# Designing a minibinder against a Knr4/Smi1-like domain

A tryptophan, large and aromatic, sits in a loop of our target, a Knr4/Smi1-like domain-containing protein from the Terrabacteria group. Facing it is an 89-residue minibinder with three helices.

Target: MRIDGILEKLAKSEHELYPRATTDDVAKTEALIGISLPESYRQFVMEFSNGAYLFMLQEVSAVGDGNEQIGPIQNIFHRVWTTGEALTSEELEAEIEFRKGGTVKRRHLVPFSLDHNGNEWCFVAESLGADNEYPVAYLDNSNPKLFGRLENFAAWLKVLVDAGDEVIRTLYDDDVIYDELGLG

Starting binder: SPAEVVREFEDIDSRLEDRLFEINRGYFAAKEAGDEEGIAYYKAKIREVLRALARNRKAHLAFVAQHPGAPQGSKERFRERIRRRKARR

The two are predicted to dock like this:
Amino acid sequence: MRIDGILEKLAKSEHELYPRATTDDVAKTEALIGISLPESYRQFVMEFSNGAYLFMLQEVSAVGDGNEQIGPIQNIFHRVWTTGEALTSEELEAEIEFRKGGTVKRRHLVPFSLDHNGNEWCFVAESLGADNEYPVAYLDNSNPKLFGRLENFAAWLKVLVDAGDEVIRTLYDDDVIYDELGLG
Amino acid sequence: SPAEVVREFEDIDSRLEDRLFEINRGYFAAKEAGDEEGIAYYKAKIREVLRALARNRKAHLAFVAQHPGAPQGSKERFRERIRRRKARR
């Protein structure tokens, strides 16, 4: 899925951006995680920024070798990202529950945006859909539990575009704000 | 020791998150008051702390990669830290 319109809207706001990724950077990350990245995220890193702080606040992970500020997805994939500790085979096969029902194995979660709460936004990479996209969900590491199930990365970007300056409010308010945004 | 280095990364991370919590309260208070100078001030402070968090976490991951035999941070301590932060709101 192409996201040209969303990127045009993003470009109207202030972000911290970095040099764009190449095809080889994307291929390196995909090879290291053994999972194809969604087409919209590939476009984001190759045509907009290889890693970013959207609205100066919301981190988006990088590919390849990362950038000077943000590391690549493979450095946090299948790990506790704050410590670098690898998840065990048992932990990777564990079923993680969505708040609103259903489960997914931890091994299928691909982090692409880390937050300051110790949690992460993930692609739910059980299978690549016909449009080369994955659903997006928020992993709360304290339970652990999954919140929200956005259709794809474009939908996640749209939440941020629609929030604008209110992204700061959304990021730092409690679970009630997630429910107001339809993420809970 | 490697264990002490890992603990220092964890301590720095925890202190920065506590600082961010306090700055965030200031930001929302400025927004409620319509204090445009305050809004700009707290936005800049939030950016500074988020960058410091990112740098500390990148350094932590690099350290763990360079010292494969070093004690890692505990997954259980990490989860407990998240639970305690959520309970404080």

All structures and binding effects here are computed estimates, untested by experiment. Every swap is made in the binder, and each design is compared with the incumbent, the best so far.

## L50K

Q: Which word fits the predicted binding of the L50K design: stronger or weaker?

A: Stronger. Leu50, in the binder's second helix, lies against target Leu57 and His116. Lys50 instead rests on target Tyr53 and hydrogen-bonds to the backbone of Met56. Lysine probably suits this spot because its carbon chain can pack while its tip reaches a polar partner. Binder Phe28 also picks up target Leu57. This design becomes the incumbent.

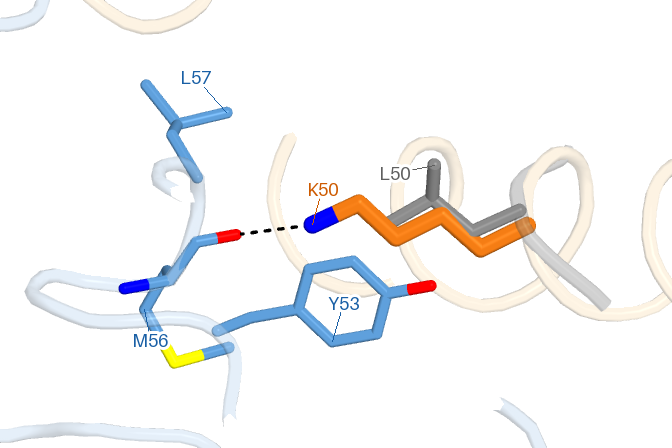
L50K beside target Tyr53, Met56 and Leu57, with the old side chain gray, the new one orange and target residues blue. These views use one predicted model apiece and draw its polar contacts as dashes; only those that persist from model to model count as bonds in the text.

## I82H

Q: What does I82H do to predicted affinity?

A: It decreases sharply. Ile82, in the third helix, nestles against target Gly118, Asn141 and Ser142. Histidine hydrogen-bonds to target Asn117 and Asn119, but leaves Gly118 and Asn141, and the binder shifts. The new bonds apparently cannot replace isoleucine's fit.

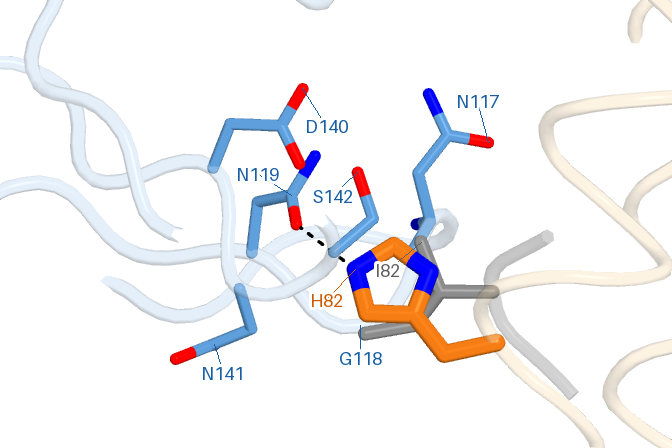
I82H with target Asn117, Gly118, Asn119, Asn141 and Ser142.

## G73S

Q: Before we order G73S, is it expected to hurt binding?

A: Yes, badly. Gly73, in the loop before the third helix, makes backbone hydrogen bonds with target Thr83 and Glu85. Serine still bonds to both, yet binder Lys50 loses its bond to target Met56. The local contacts hardly explain the drop; perhaps the loop needs glycine's conformational freedom.

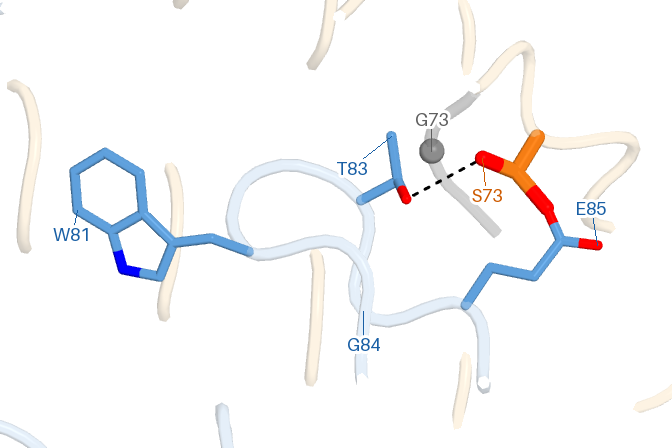
G73S with target Thr83, Gly84 and Glu85.

## N24I, Y27V, K31Q and K86N

Q: Do N24I, Y27V, K31Q and K86N together undermine what the incumbent does well?

A: Yes, predicted binding falls steeply, and the model cannot place the binder reliably. In the incumbent's first helix, Asn24 hydrogen-bonds to target Tyr172, Tyr27 grazes Met56 and Leu57, and Lys31 pairs with Asp165. In the third helix, Lys86 pairs with target Asp140. Losing the positive charges may matter, but we cannot single out a swap.

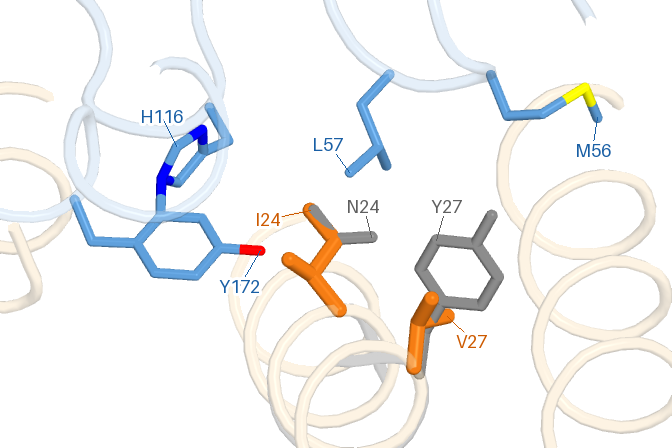
N24I and Y27V, overlaid on the incumbent's pose, with target Met56, Leu57, His116 and Tyr172.

## K43W

Q: Is K43W expected to enhance or reduce affinity?

A: To reduce it greatly. Lys43, in the second helix, lies along target Glu14 and forms a salt bridge with it. Tryptophan yields no dependable pose, plausibly because a bulky neutral ring is a poor partner for that acid.

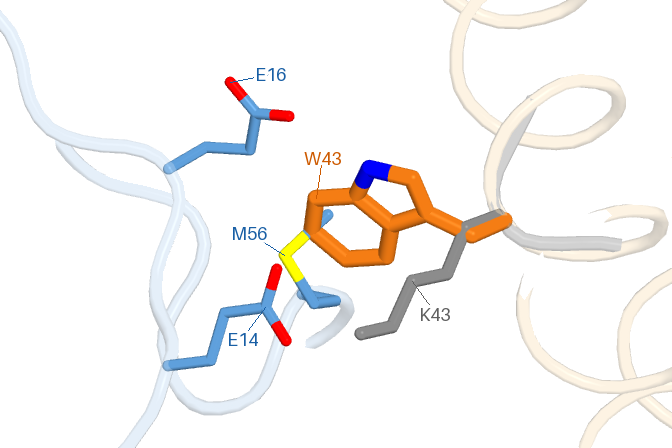
K43W, overlaid on the incumbent's pose, with target Glu14, Glu16 and Met56.

## R57A, F78H, I82R and K86L

Q: How would binding shift with R57A, F78H, I82R and K86L?

A: It would likely weaken a great deal. Arg57, in the second helix, leans on target Thr82 and Thr83, while Phe78, in the third, covers Val80, Trp81 and Gly118. The swaps shorten the former, make the latter polar, put a charge in Ile82's niche and remove Lys86's salt bridge. No trustworthy complex emerges, and their separate effects are unknown.

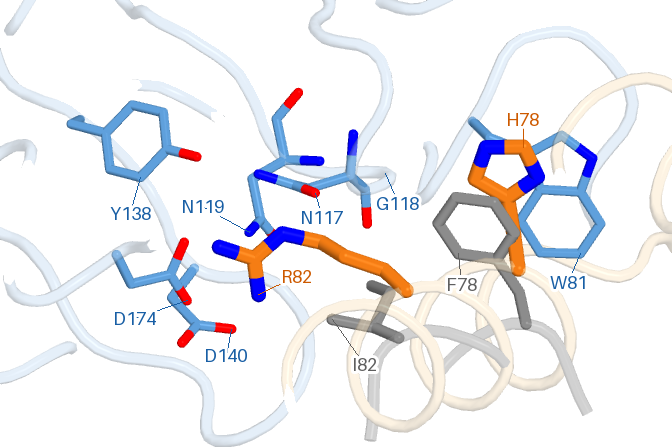
I82R and F78H, overlaid on the incumbent's pose, with target Trp81, Asn117, Gly118 and Asp140.

## K58R

Q: Stronger or weaker: what is the prediction for K58R?

A: Much weaker. Lys58, in the second helix, hydrogen-bonds to the backbone of target Glu68. Arginine keeps the charge but only brushes target Gln69, Ile70 and Gly71. The binder moves, losing its salt bridges to target Asp165 and Glu14. The shape of the charged tip seems to matter here.

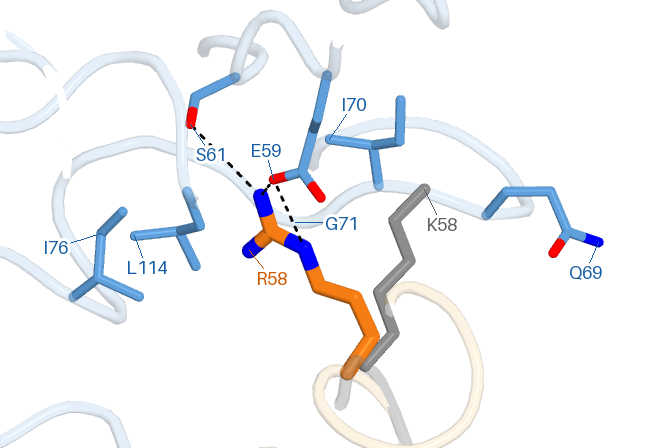
K58R, with the old binder overlaid on the new pose, near target Gln69, Ile70 and Gly71.

## R51A

Q: How should we assess the effect of R51A on affinity?

A: Predicted affinity drops markedly. Arg51, in the second helix, scarcely reaches target Gln69, and the same holds for alanine. Binder Arg57 and Leu61 lose touch with target Thr83, but the contacts offer no clear explanation for so large a loss.

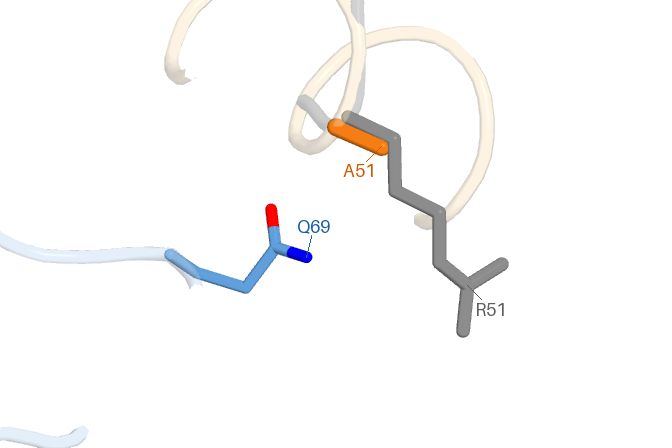
R51A with target Gln69.

## L61K, G73N, F78E and I82T

Q: Before L61K, G73N, F78E and I82T go on the order sheet, do they hurt binding?

A: Yes, severely by prediction, with no convincing pose. Leu61, in the second helix, rests on target Thr83 in the incumbent. It joins Phe78 and Ile82 in turning charged or polar, while the loop loses Gly73. Stripping so much nonpolar surface could be costly, though the blame cannot be divided.

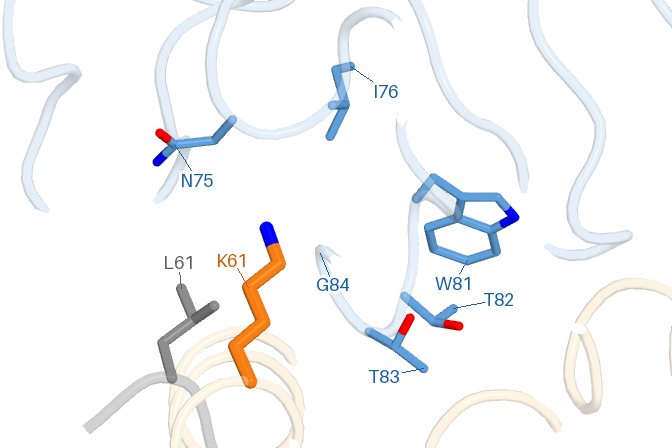
L61K with target Asn75, Trp81, Thr82 and Thr83.

## K86S

Q: Does K86S undercut the incumbent?

A: Yes, it is predicted to bind far less well, and its placement is uncertain. Lys86 forms a salt bridge with target Asp140 and a hydrogen bond with Ser142. Serine is short and uncharged, like the asparagine and leucine tried in combination, so reach and positive charge both look important.

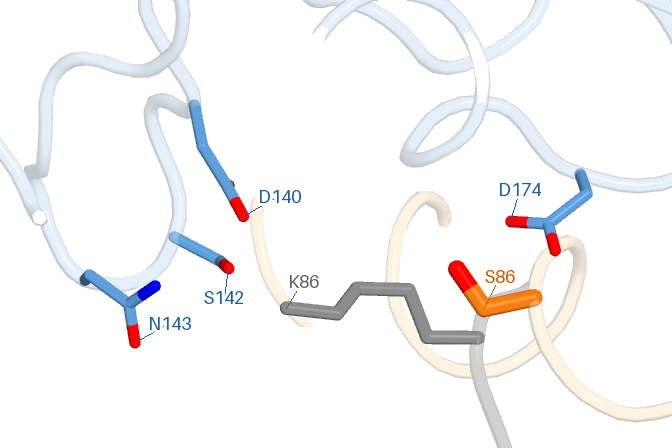
K86S with target Asp140, Ser142 and Asn143.

## F21W, E32N, I46V and R85L

Q: Should F21W, E32N, I46V and R85L together raise or lower affinity?

A: They are expected to lower it greatly. In the incumbent's first helix, Phe21 touches target His116 and Tyr172, and Glu32 pairs with Arg169. Ile46, in the second, meets target Leu57; Arg85, in the third, skims His116 and Asn117. A larger ring, lost charges or reduced packing might contribute, but the model finds no reliable arrangement to inspect.

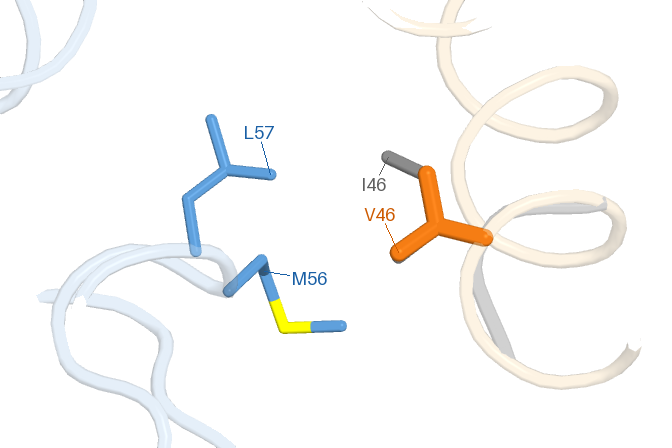
I46V, overlaid on the incumbent's pose, with target Met56 and Leu57.

## F78L

Q: Which way would binding move with F78L?

A: It would probably weaken. Leucine keeps Phe78's contact with target Val80 and adds Thr82, but gives up Trp81 and Gly118. It is still nonpolar, so the likely shortfall is reach or shape.

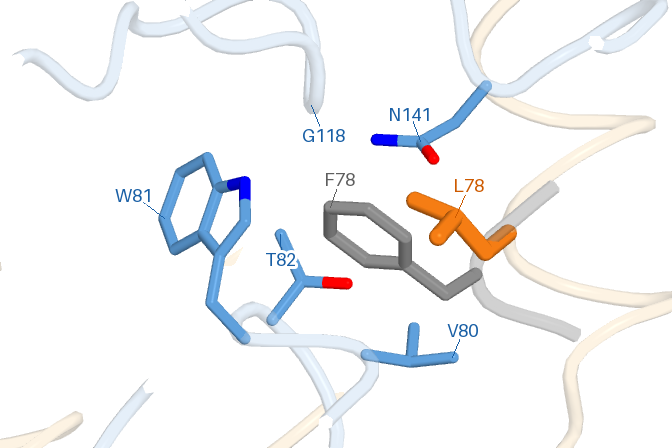
F78L with target Val80, Trp81, Thr82 and Gly118.

## F21Y, V64A, P71S and F78M

Q: Is predicted binding stronger or weaker with F21Y, V64A, P71S and F78M?

A: Stronger. Met78 retains target Trp81 and Gly118, trading Val80 for Thr83; its long, flexible chain may reach where leucine cannot. Ser71, in the loop, meets target Gly84 and Glu85, where proline had no steady contact. Tyr21 keeps target Tyr172 but leaves His116, and position 64, in the second helix, makes no lasting contact either way. No swap earns individual credit, and all four join L50K in the new incumbent.

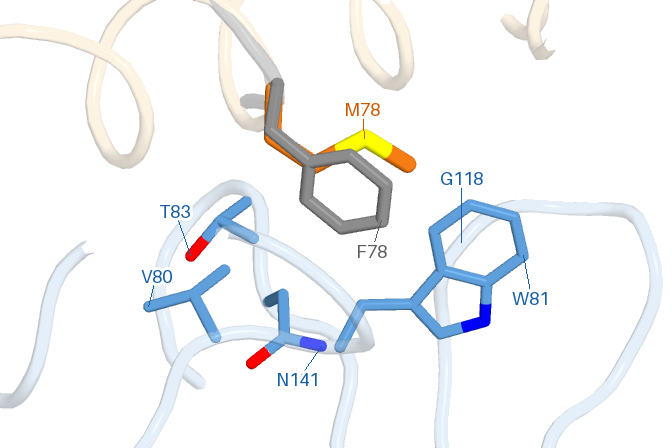
F78M with target Val80, Trp81, Thr83 and Gly118.

## I82P

Q: What is the computed effect of I82P on affinity?

A: A large decrease. Proline loses Ile82's hold on target Gly118, Asn141 and Ser142 and finds no steady replacement. It also lacks the backbone NH that a helix needs, so it may distort the third helix.

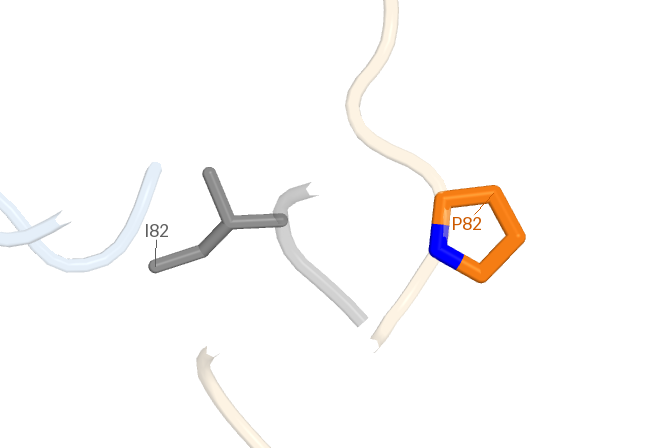
I82P, with the old binder overlaid on the new pose and no target residue close enough to draw.

## N24I

Q: Before we order N24I on its own, should we expect it to hurt binding?

A: No, it is predicted to help greatly. In this incumbent, Asn24 only grazes target His116 and Tyr172. Isoleucine settles against target Leu57 and Tyr172, plausibly giving that hydrophobic patch a matching partner. Binder Arg47 also gains a salt bridge with target Glu16. The earlier loss with N24I may therefore reflect its companion swaps or the different incumbent. This swap is kept.

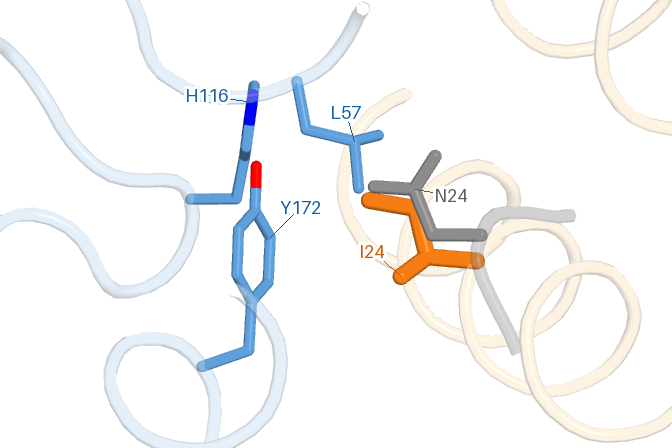
N24I with target Leu57, His116 and Tyr172.

## What the target wants from a binder

The best design carries L50K, F21Y, V64A, P71S, F78M and N24I. It has a confidently modelled interface and is predicted to bind far better than the start.

Final binder: SPAEVVREFEDIDSRLEDRLYEIIRGYFAAKEAGDEEGIAYYKAKIREVKRALARNRKAHLAFAAQHPGASQGSKERMRERIRRRKARR

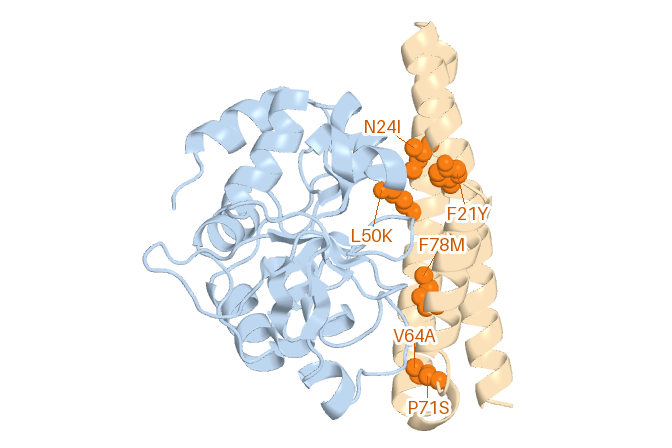
The final complex, with the target pale blue, the binder pale orange and side chains that differ from the start as orange spheres.

The predictions favor nonpolar side chains in three places. Binder Ile24, Phe28 and Ile46 gather around target Leu57, with Ile24 also meeting Tyr172. Position 78 seems to need a long side chain against target Trp81, such as methionine or phenylalanine. Binder Ile82 fits beside target Gly118, Asn141 and Ser142.

Around these, the models favor lysine at 43 and 86 for target Glu14 and Asp140, and at 50 and 58, where it can reach target backbone. Binder Lys31, Glu32, Arg47 and Lys75 add salt bridges to target Asp165, Arg169, Glu14 and Glu16, and Glu91, respectively, though none is tested alone. Gly73 and Arg51 are also worth keeping, for less certain reasons.

The predictions argue against removing charge at 43 or 86, leucine at 78, histidine or proline at 82, and even the conservative change to arginine at 58.